Nanobody substitutions against a bacterial methylated-DNA--protein-cysteine methyltransferase

The surface covered by the nanobody comprised a short loop and its flanking strands near the target's N-terminus, the end of a helix further along the chain, and one face of the C-terminal helix. The target was a bacterial methylated-DNA--protein-cysteine methyltransferase, a DNA repair protein. All structures, and all judgments of whether binding rose, fell or held, were computed rather than measured.

Target sequence: MIAKEELNFAVYSCQLGYLKIYYDEHLVVALTLEEHCSNQGRKTPLTDQVYQQIEEYLAGKRKTFTFAYELRGTDFAKQVWQELQKIPYGQVRSYKQIAQSLGKPNACRAVGNANTQNPLPLVFPCHRVINANGKIGGYAFGVEKKAYLLELEKLHTK

Starting nanobody (VHH): QVQLVESGGGLVQAGDSLRLSCAASGRTSRFGDSGWFRQALGKEREFVAVIRYFGGRTYYTDSVKGRFTISRDNAKNTVYLQMNSLKPEDTAVYYCARGFLSGSLSGWLKGKADYWGQGTQVTVSS

Co-folded model of the target and the binder:
Amino acid sequence: MIAKEELNFAVYSCQLGYLKIYYDEHLVVALTLEEHCSNQGRKTPLTDQVYQQIEEYLAGKRKTFTFAYELRGTDFAKQVWQELQKIPYGQVRSYKQIAQSLGKPNACRAVGNANTQNPLPLVFPCHRVINANGKIGGYAFGVEKKAYLLELEKLHTK
Amino acid sequence: QVQLVESGGGLVQAGDSLRLSCAASGRTSRFGDSGWFRQALGKEREFVAVIRYFGGRTYYTDSVKGRFTISRDNAKNTVYLQMNSLKPEDTAVYYCARGFLSGSLSGWLKGKADYWGQGTQVTVSS
């Protein structure tokens, strides 16, 4: 989790709720979803680009993101998030598989904790990480949204 | 495989109301935004209404605003179109649709949905 109280932001409506895009100058710092929107913030060409790309993704038309961002977090969390980007669109990995890829096979719980702290969901696809038994597991935006995103990707893999 | 089945169409007089239903089946059928399109004889299919899967936000074409209401019952996996104050120009085959589309209306306006029903006829006599 990053401190967002002093960041600029913009808010857009999307299929998942109110998308709140936090930025610093010309770099996206965090993405969150809100149920309520009391302050729209300030939209910029950067946040319009982010919103457009997320809308394209949610429509199944985009599989990767190209907007500029700055990844903030601990060294371990960053390593986990970078491993998430290796999971192809429409595929999943287990928490154990991610831990093994990091050379830390006993760190499944720590991988899960890093996933909950992911500041840039979708860009770093923590929704593609599930339990080894095939059960969906938790997600920053909630389990139903995780299931929705997995079905979206499955439908549009081709 | 998702199947969408419309019902509730029929012949009514101007000023009457009808309620269309769209039942969906199949495992993936619970996801995606749901909407209605219509196609009058000799015309292209046009967007009528959509309800978003999350949050339930609704959008309508201008000619039906205030008269039509789209809603859904998640437990029954069914989407409804309540059509009040019907006019002869509402006469059309009404199609239920479901899809993963952008938050903008562009995909819906272009008729780009993933699943379609077979349609139900609504005829409004003057």

Residues were numbered sequentially along each chain, not by an antibody scheme, and CDR1 to CDR3 denote the nanobody's binding loops. Each trial was built from and compared with the reference, meaning the best design up to that point. The first reference was the starting nanobody, which could not be placed reliably on the target.

Trial 1. As for S104G in CDR3, the binder ended up with worse predicted binding. Glycine removed a hydroxyl and may have loosened the loop, but neither design had a dependable pose from which to read contacts. The starting design remained the reference.

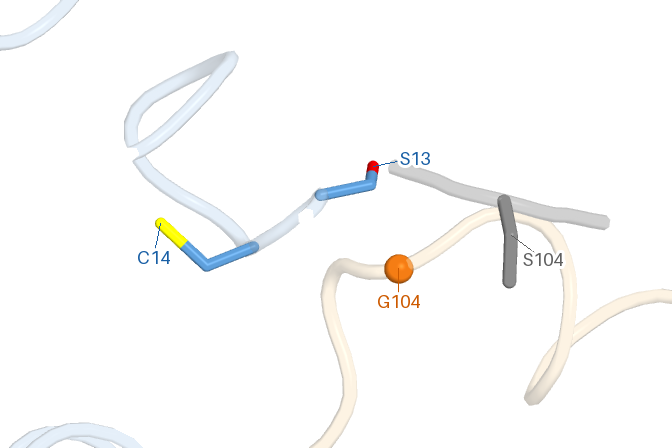
S104G near target S13 and C14, with the old binder laid onto the new pose, the old side chain in gray, the new one in orange and target residues in blue. Only one of the repeated predictions is pictured each time, with dashes for its possible hydrogen bonds; the text follows the consensus of the predictions, so the two can differ.

Trial 2. Following F54W+S102P, the modelled complex showed impaired binding. The pair enlarged an aromatic ring in CDR2 and restricted the CDR3 backbone. The binder's placement stayed uncertain, and the two effects could not be separated.

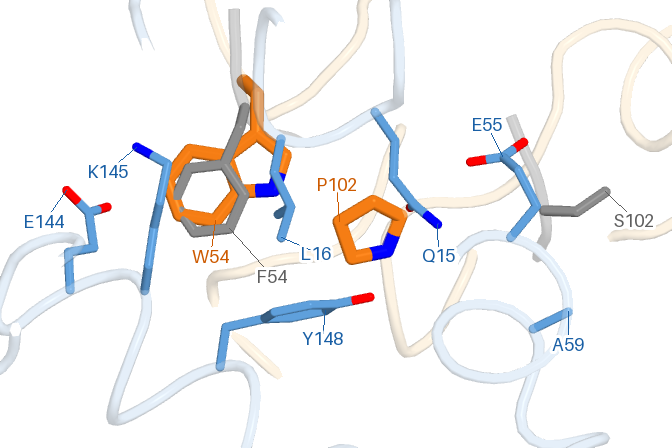
F54W+S102P with target Q15, L16, E55, A59, E144, K145 and Y148.

Trial 3. When D33L was introduced in CDR1, the complex was predicted to be weaker. Leucine has roughly the shape of aspartate but lacks its charge and side-chain hydrogen bonding. A polar group may therefore have been useful here, although no reliable contacts showed it.

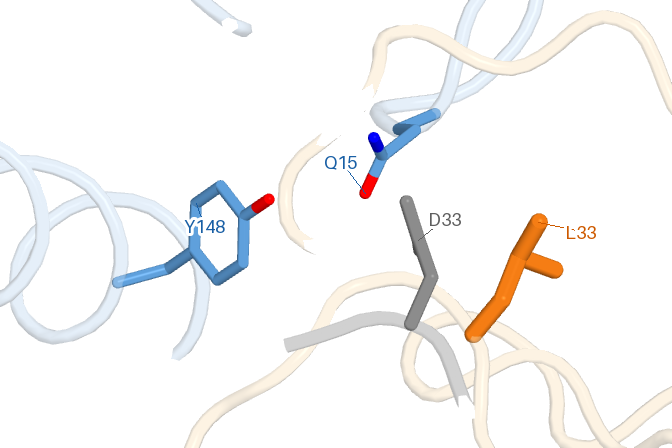
D33L with target Q15 and Y148.

Trial 4. As for F54E, the binder was expected to bind less well. A hydrophobic ring in CDR2 gave way to a carboxylate, which is costly to bury. Without a settled pose, this explanation was tentative.

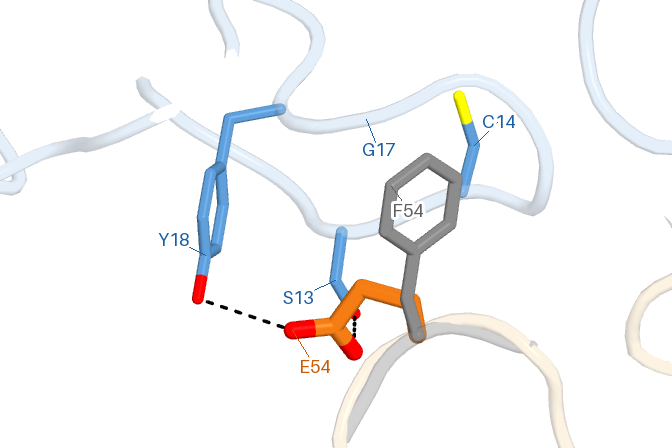
F54E near target S13, C14, G17 and Y18, with the old binder laid onto the new pose.

Trial 5. Following D114S, computed binding declined. The substitution removed a negative charge near the end of CDR3, but the models were too uncertain to link the decline to any contact.

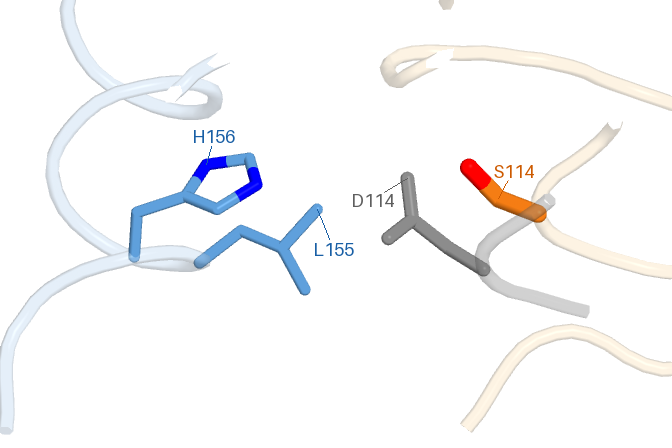
D114S with target L155 and H156.

Trial 6. When F31Y+S102L was introduced, the modelled complex was weaker. The CDR1 ring gained a hydroxyl, while a small polar CDR3 residue became larger and hydrophobic. No definite binding mode emerged, and either change could have been responsible.

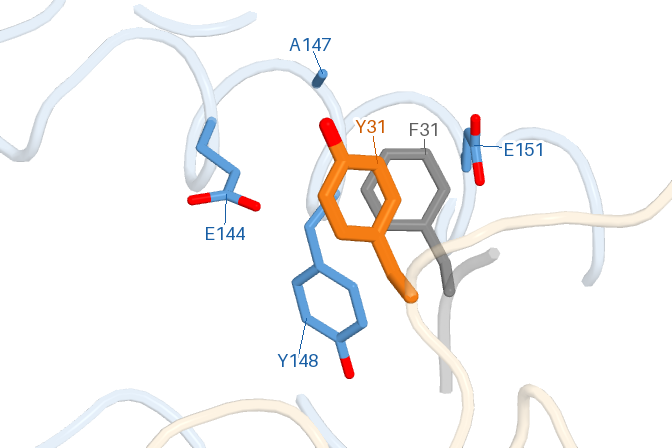
F31Y with target E144, A147, Y148 and E151.

Trial 7. As for R57Y in CDR2, predicted binding ended up poorer. A flexible, positively charged hydrogen-bond donor became a stiffer, neutral aromatic residue. The interface remained too ill-defined to show which property mattered.

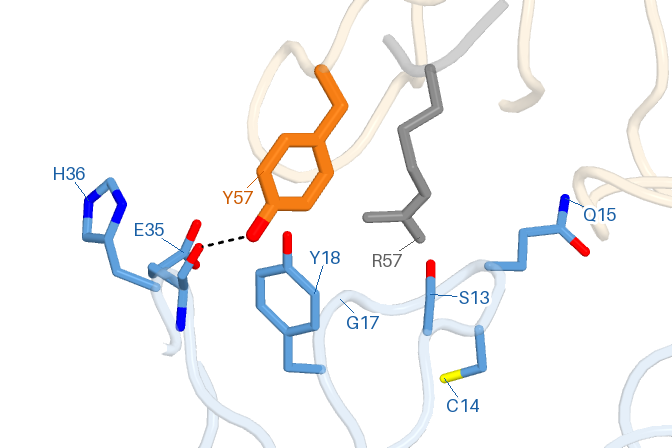
R57Y with target S13, C14, Q15, G17, Y18, E35 and H36.

Trial 8. Following G32L+S102P, the complex showed reduced predicted binding. Both substitutions limited backbone freedom, in CDR1 and CDR3 respectively, and no trustworthy pose resulted. S102P had now appeared in two unfavorable pairs but never alone, so its own effect was unknown.

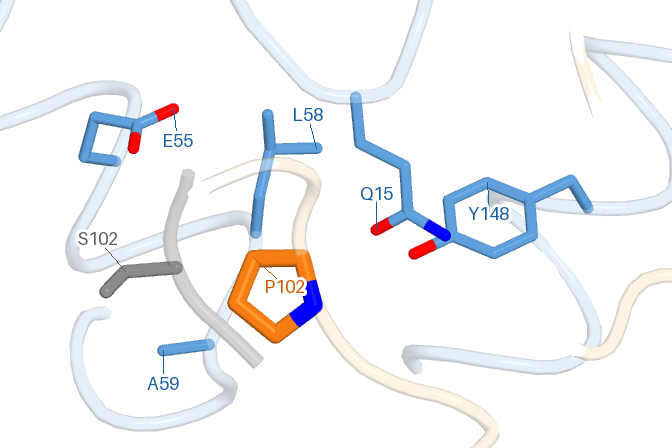
S102P with target Q15, E55, L58, A59 and Y148.

Trial 9. When G32A+R57K was introduced, the computed association was weaker. The changes were modest, adding a methyl group in CDR1 and keeping the positive charge in CDR2, and the uncertain placement offered no explanation. The starting design was still the reference.

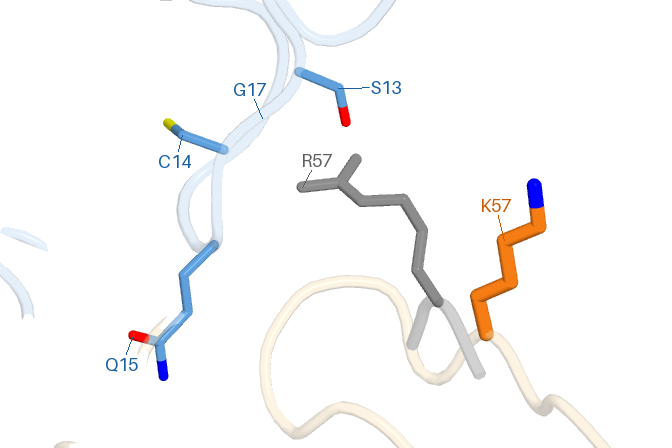
R57K with target S13, C14, Q15 and G17.

Trial 10. As for L101S+S102T in CDR3, the binder ended up with better predicted binding. It now took a well-defined pose, in which binder S101 rested against target A59 and hydrogen-bonded to target H156. Binder T102 had no persistent partner. A small polar residue plausibly fitted between these helix ends better than leucine, but threonine might also have shaped the loop, so neither could be credited alone. Both were carried into the new reference.

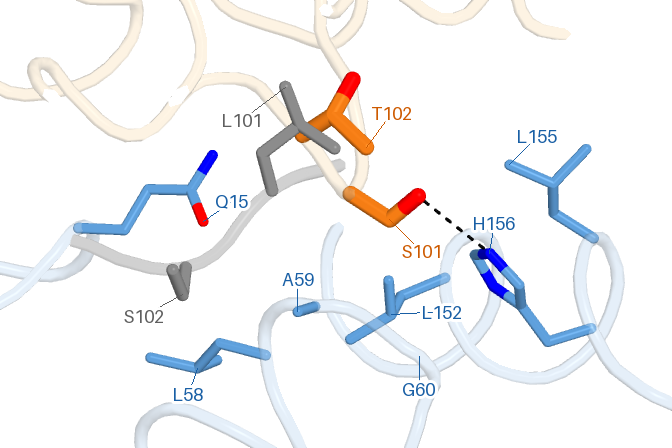
L101S+S102T with target Q15, L58, A59, G60, L152, L155 and H156.

Trial 11. Following S101F, the modelled complex showed impaired binding. Serine's contacts with target A59 and H156 gave way to an uncertain pose. Phenylalanine could not supply the side-chain hydrogen bond and was probably too large for the site.

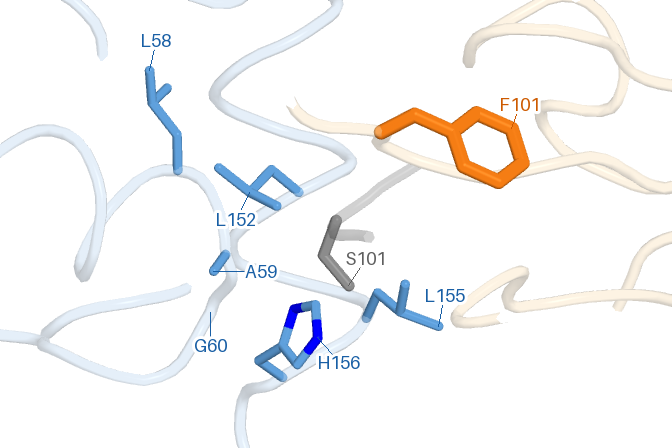
S101F laid onto the earlier design's pose, near target L58, A59, L152, L155 and H156.

Trial 12. When S101Y was introduced, the complex was predicted to be weaker, and the binder again could not be placed reliably. Tyrosine offered a hydroxyl, but much farther from the backbone than serine's. Together, the aromatic variants suggested limited room beside target A59 and H156. The reference kept S101.

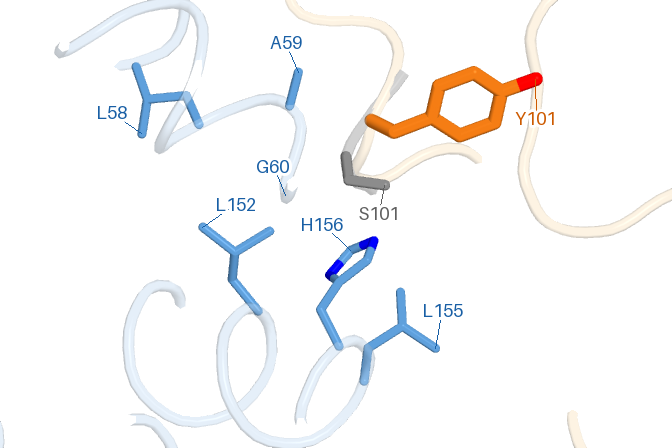
S101Y laid onto the earlier design's pose, near target L58, A59, L152, L155 and H156.

Trial 13. As for R52Y in CDR2, the binder was predicted to bind better. Arginine had only grazed target C14 and Q15, whereas tyrosine lay against Q15. In CDR1, binder S29 and D33 gained hydrogen bonds to target E151 and Q15 respectively, and binder F31 met target E144. Packing was lost between binder T28 and target E151, and between binder Y53 and target Y148. The ring may have offered the glutamine a flatter surface and let neighboring loops settle. This variant became the reference.

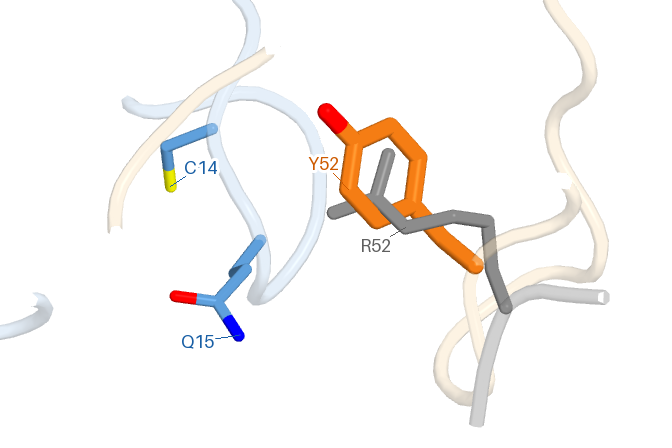
R52Y with target C14 and Q15.

Trial 14. Following F100K+G103R in CDR3, computed binding was severely impaired. Binder F100 had nestled against target Y148, E151, L152 and L155, with backbone hydrogen bonds to Q15 and Y148; lysine held no lasting contact. The backbone of binder G103 had bonded to target Q15, which arginine merely brushed. The pose shifted, bringing binder T102 against target Q15 and Y148 but separating binder S29, D33 and S101 from target E151, Q15 and A59 respectively. Loss of aromatic packing and crowding near Q15 were both plausible causes, and neither substitution was kept.

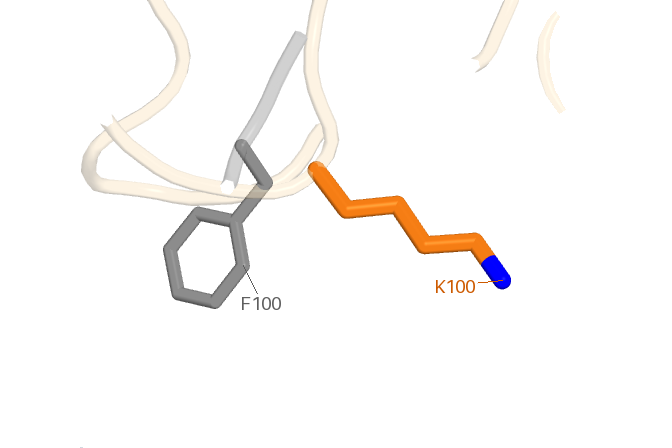
F100K with the old binder laid onto the new pose and no target residue near enough to draw.

Trial 15. When F54D was introduced, the predicted complex was far weaker. Binder F54 had packed against target L16, E144, K145 and Y148, whereas the aspartate variant had no dependable pose. A short carboxylate probably could not cover this patch and may have been repelled by E144, a reading also consistent with F54E. The reference was unchanged.

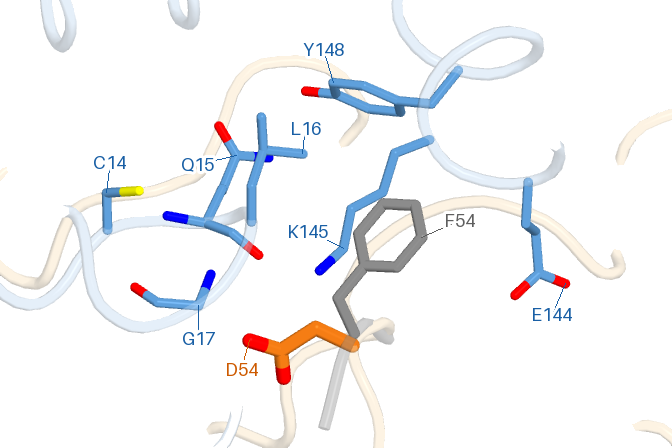
F54D laid onto the earlier design's pose, near target Q15, L16, E144, K145 and Y148.

Trial 16. As for G99A in CDR3, the binder ended up with far better predicted binding. Neither glycine nor alanine made sustained contact with the target, so the effect appeared indirect. Binder D33 gained packing against target Q15, the backbone of binder T102 gained a hydrogen bond to it, and binder G103 formed a backbone-to-backbone bond with it. Alanine's narrower conformational range may have held CDR3 in a shape suited to the target loop. G99A entered the reference.

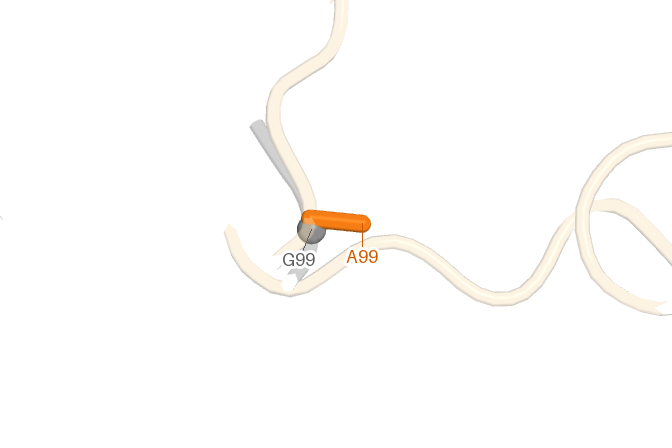
G99A with no target residue near enough to draw.

Trial 17. Following R30W+Y53N, the modelled complex showed greatly impaired binding. Both original residues had engaged target E144, binder R30 in CDR1 through a salt bridge and binder Y53 in CDR2 through hydrogen bonding and packing. The variant's placement was uncertain. Tryptophan lacked the complementary charge and asparagine probably lacked the reach, but their separate effects were unresolved. The pair was discarded.

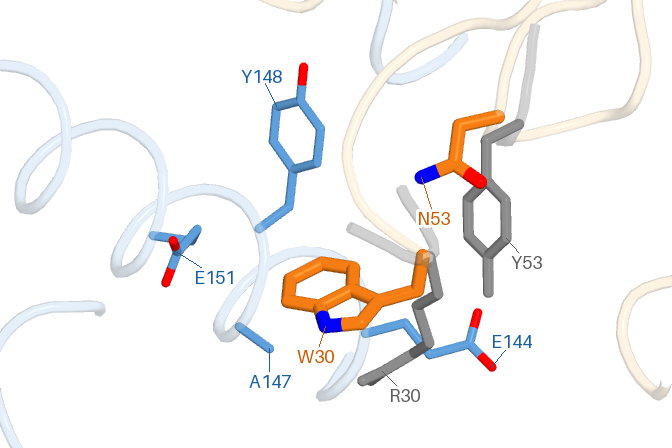
R30W+Y53N with target E144, A147, Y148 and E151.

The best design overall came from trial 16 and carried R52Y+G99A+S101 and T102, the last two arising from L101S+S102T. It had a confidently modelled interface and was predicted to bind far better than the starting nanobody.

Final nanobody: QVQLVESGGGLVQAGDSLRLSCAASGRTSRFGDSGWFRQALGKEREFVAVIYYFGGRTYYTDSVKGRFTISRDNAKNTVYLQMNSLKPEDTAVYYCARAFSTGSLSGWLKGKADYWGQGTQVTVSS

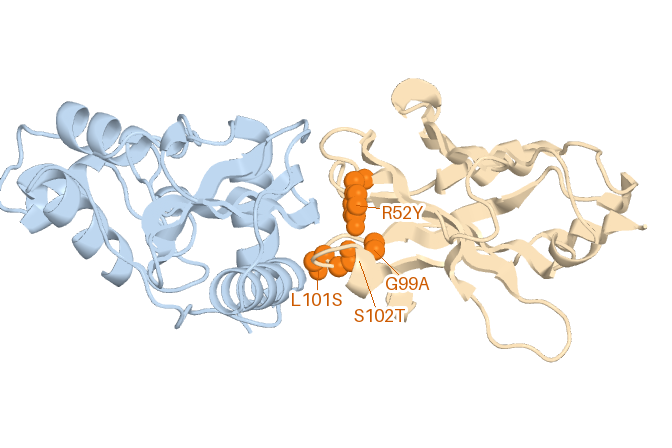
The whole final complex, with the target in pale blue, the binder in pale orange and side chains that differ from the start as orange spheres.

The predictions favored a binder that surrounded target Q15 with complementary groups: a hydrogen-bonding side chain at D33, an aromatic ring at Y52, and the CDR3 backbone at F100, T102 and G103. Alanine was preferred to glycine at binder position 99, apparently to organize that backbone. Nearby, binder R57 and Y59 hydrogen-bonded to target S13, and the long arginine also reached the target backbone at C14 and Q15 and lay against G17 and Y18.

On the C-terminal helix, the models favored aromatic packing bordered by polar contacts. Binder F31, F54 and F100 gathered around target Y148, positively charged binder R30 and hydroxyl-bearing Y53 engaged target E144, and binder S29 bonded to target E151. Small polar residues suited the other helix, where binder S101 met target A59 and binder S104 bonded to target E55. The earlier bond from S101 to target H156 was not among the final contacts.

The predictions argued against acidic residues at binder position 54, bulky rings at 101, and the substitutions D33L, R57Y, S104G and D114S. They also strongly disfavored F100K+G103R and R30W+Y53N, although that evidence applied only to the pairs.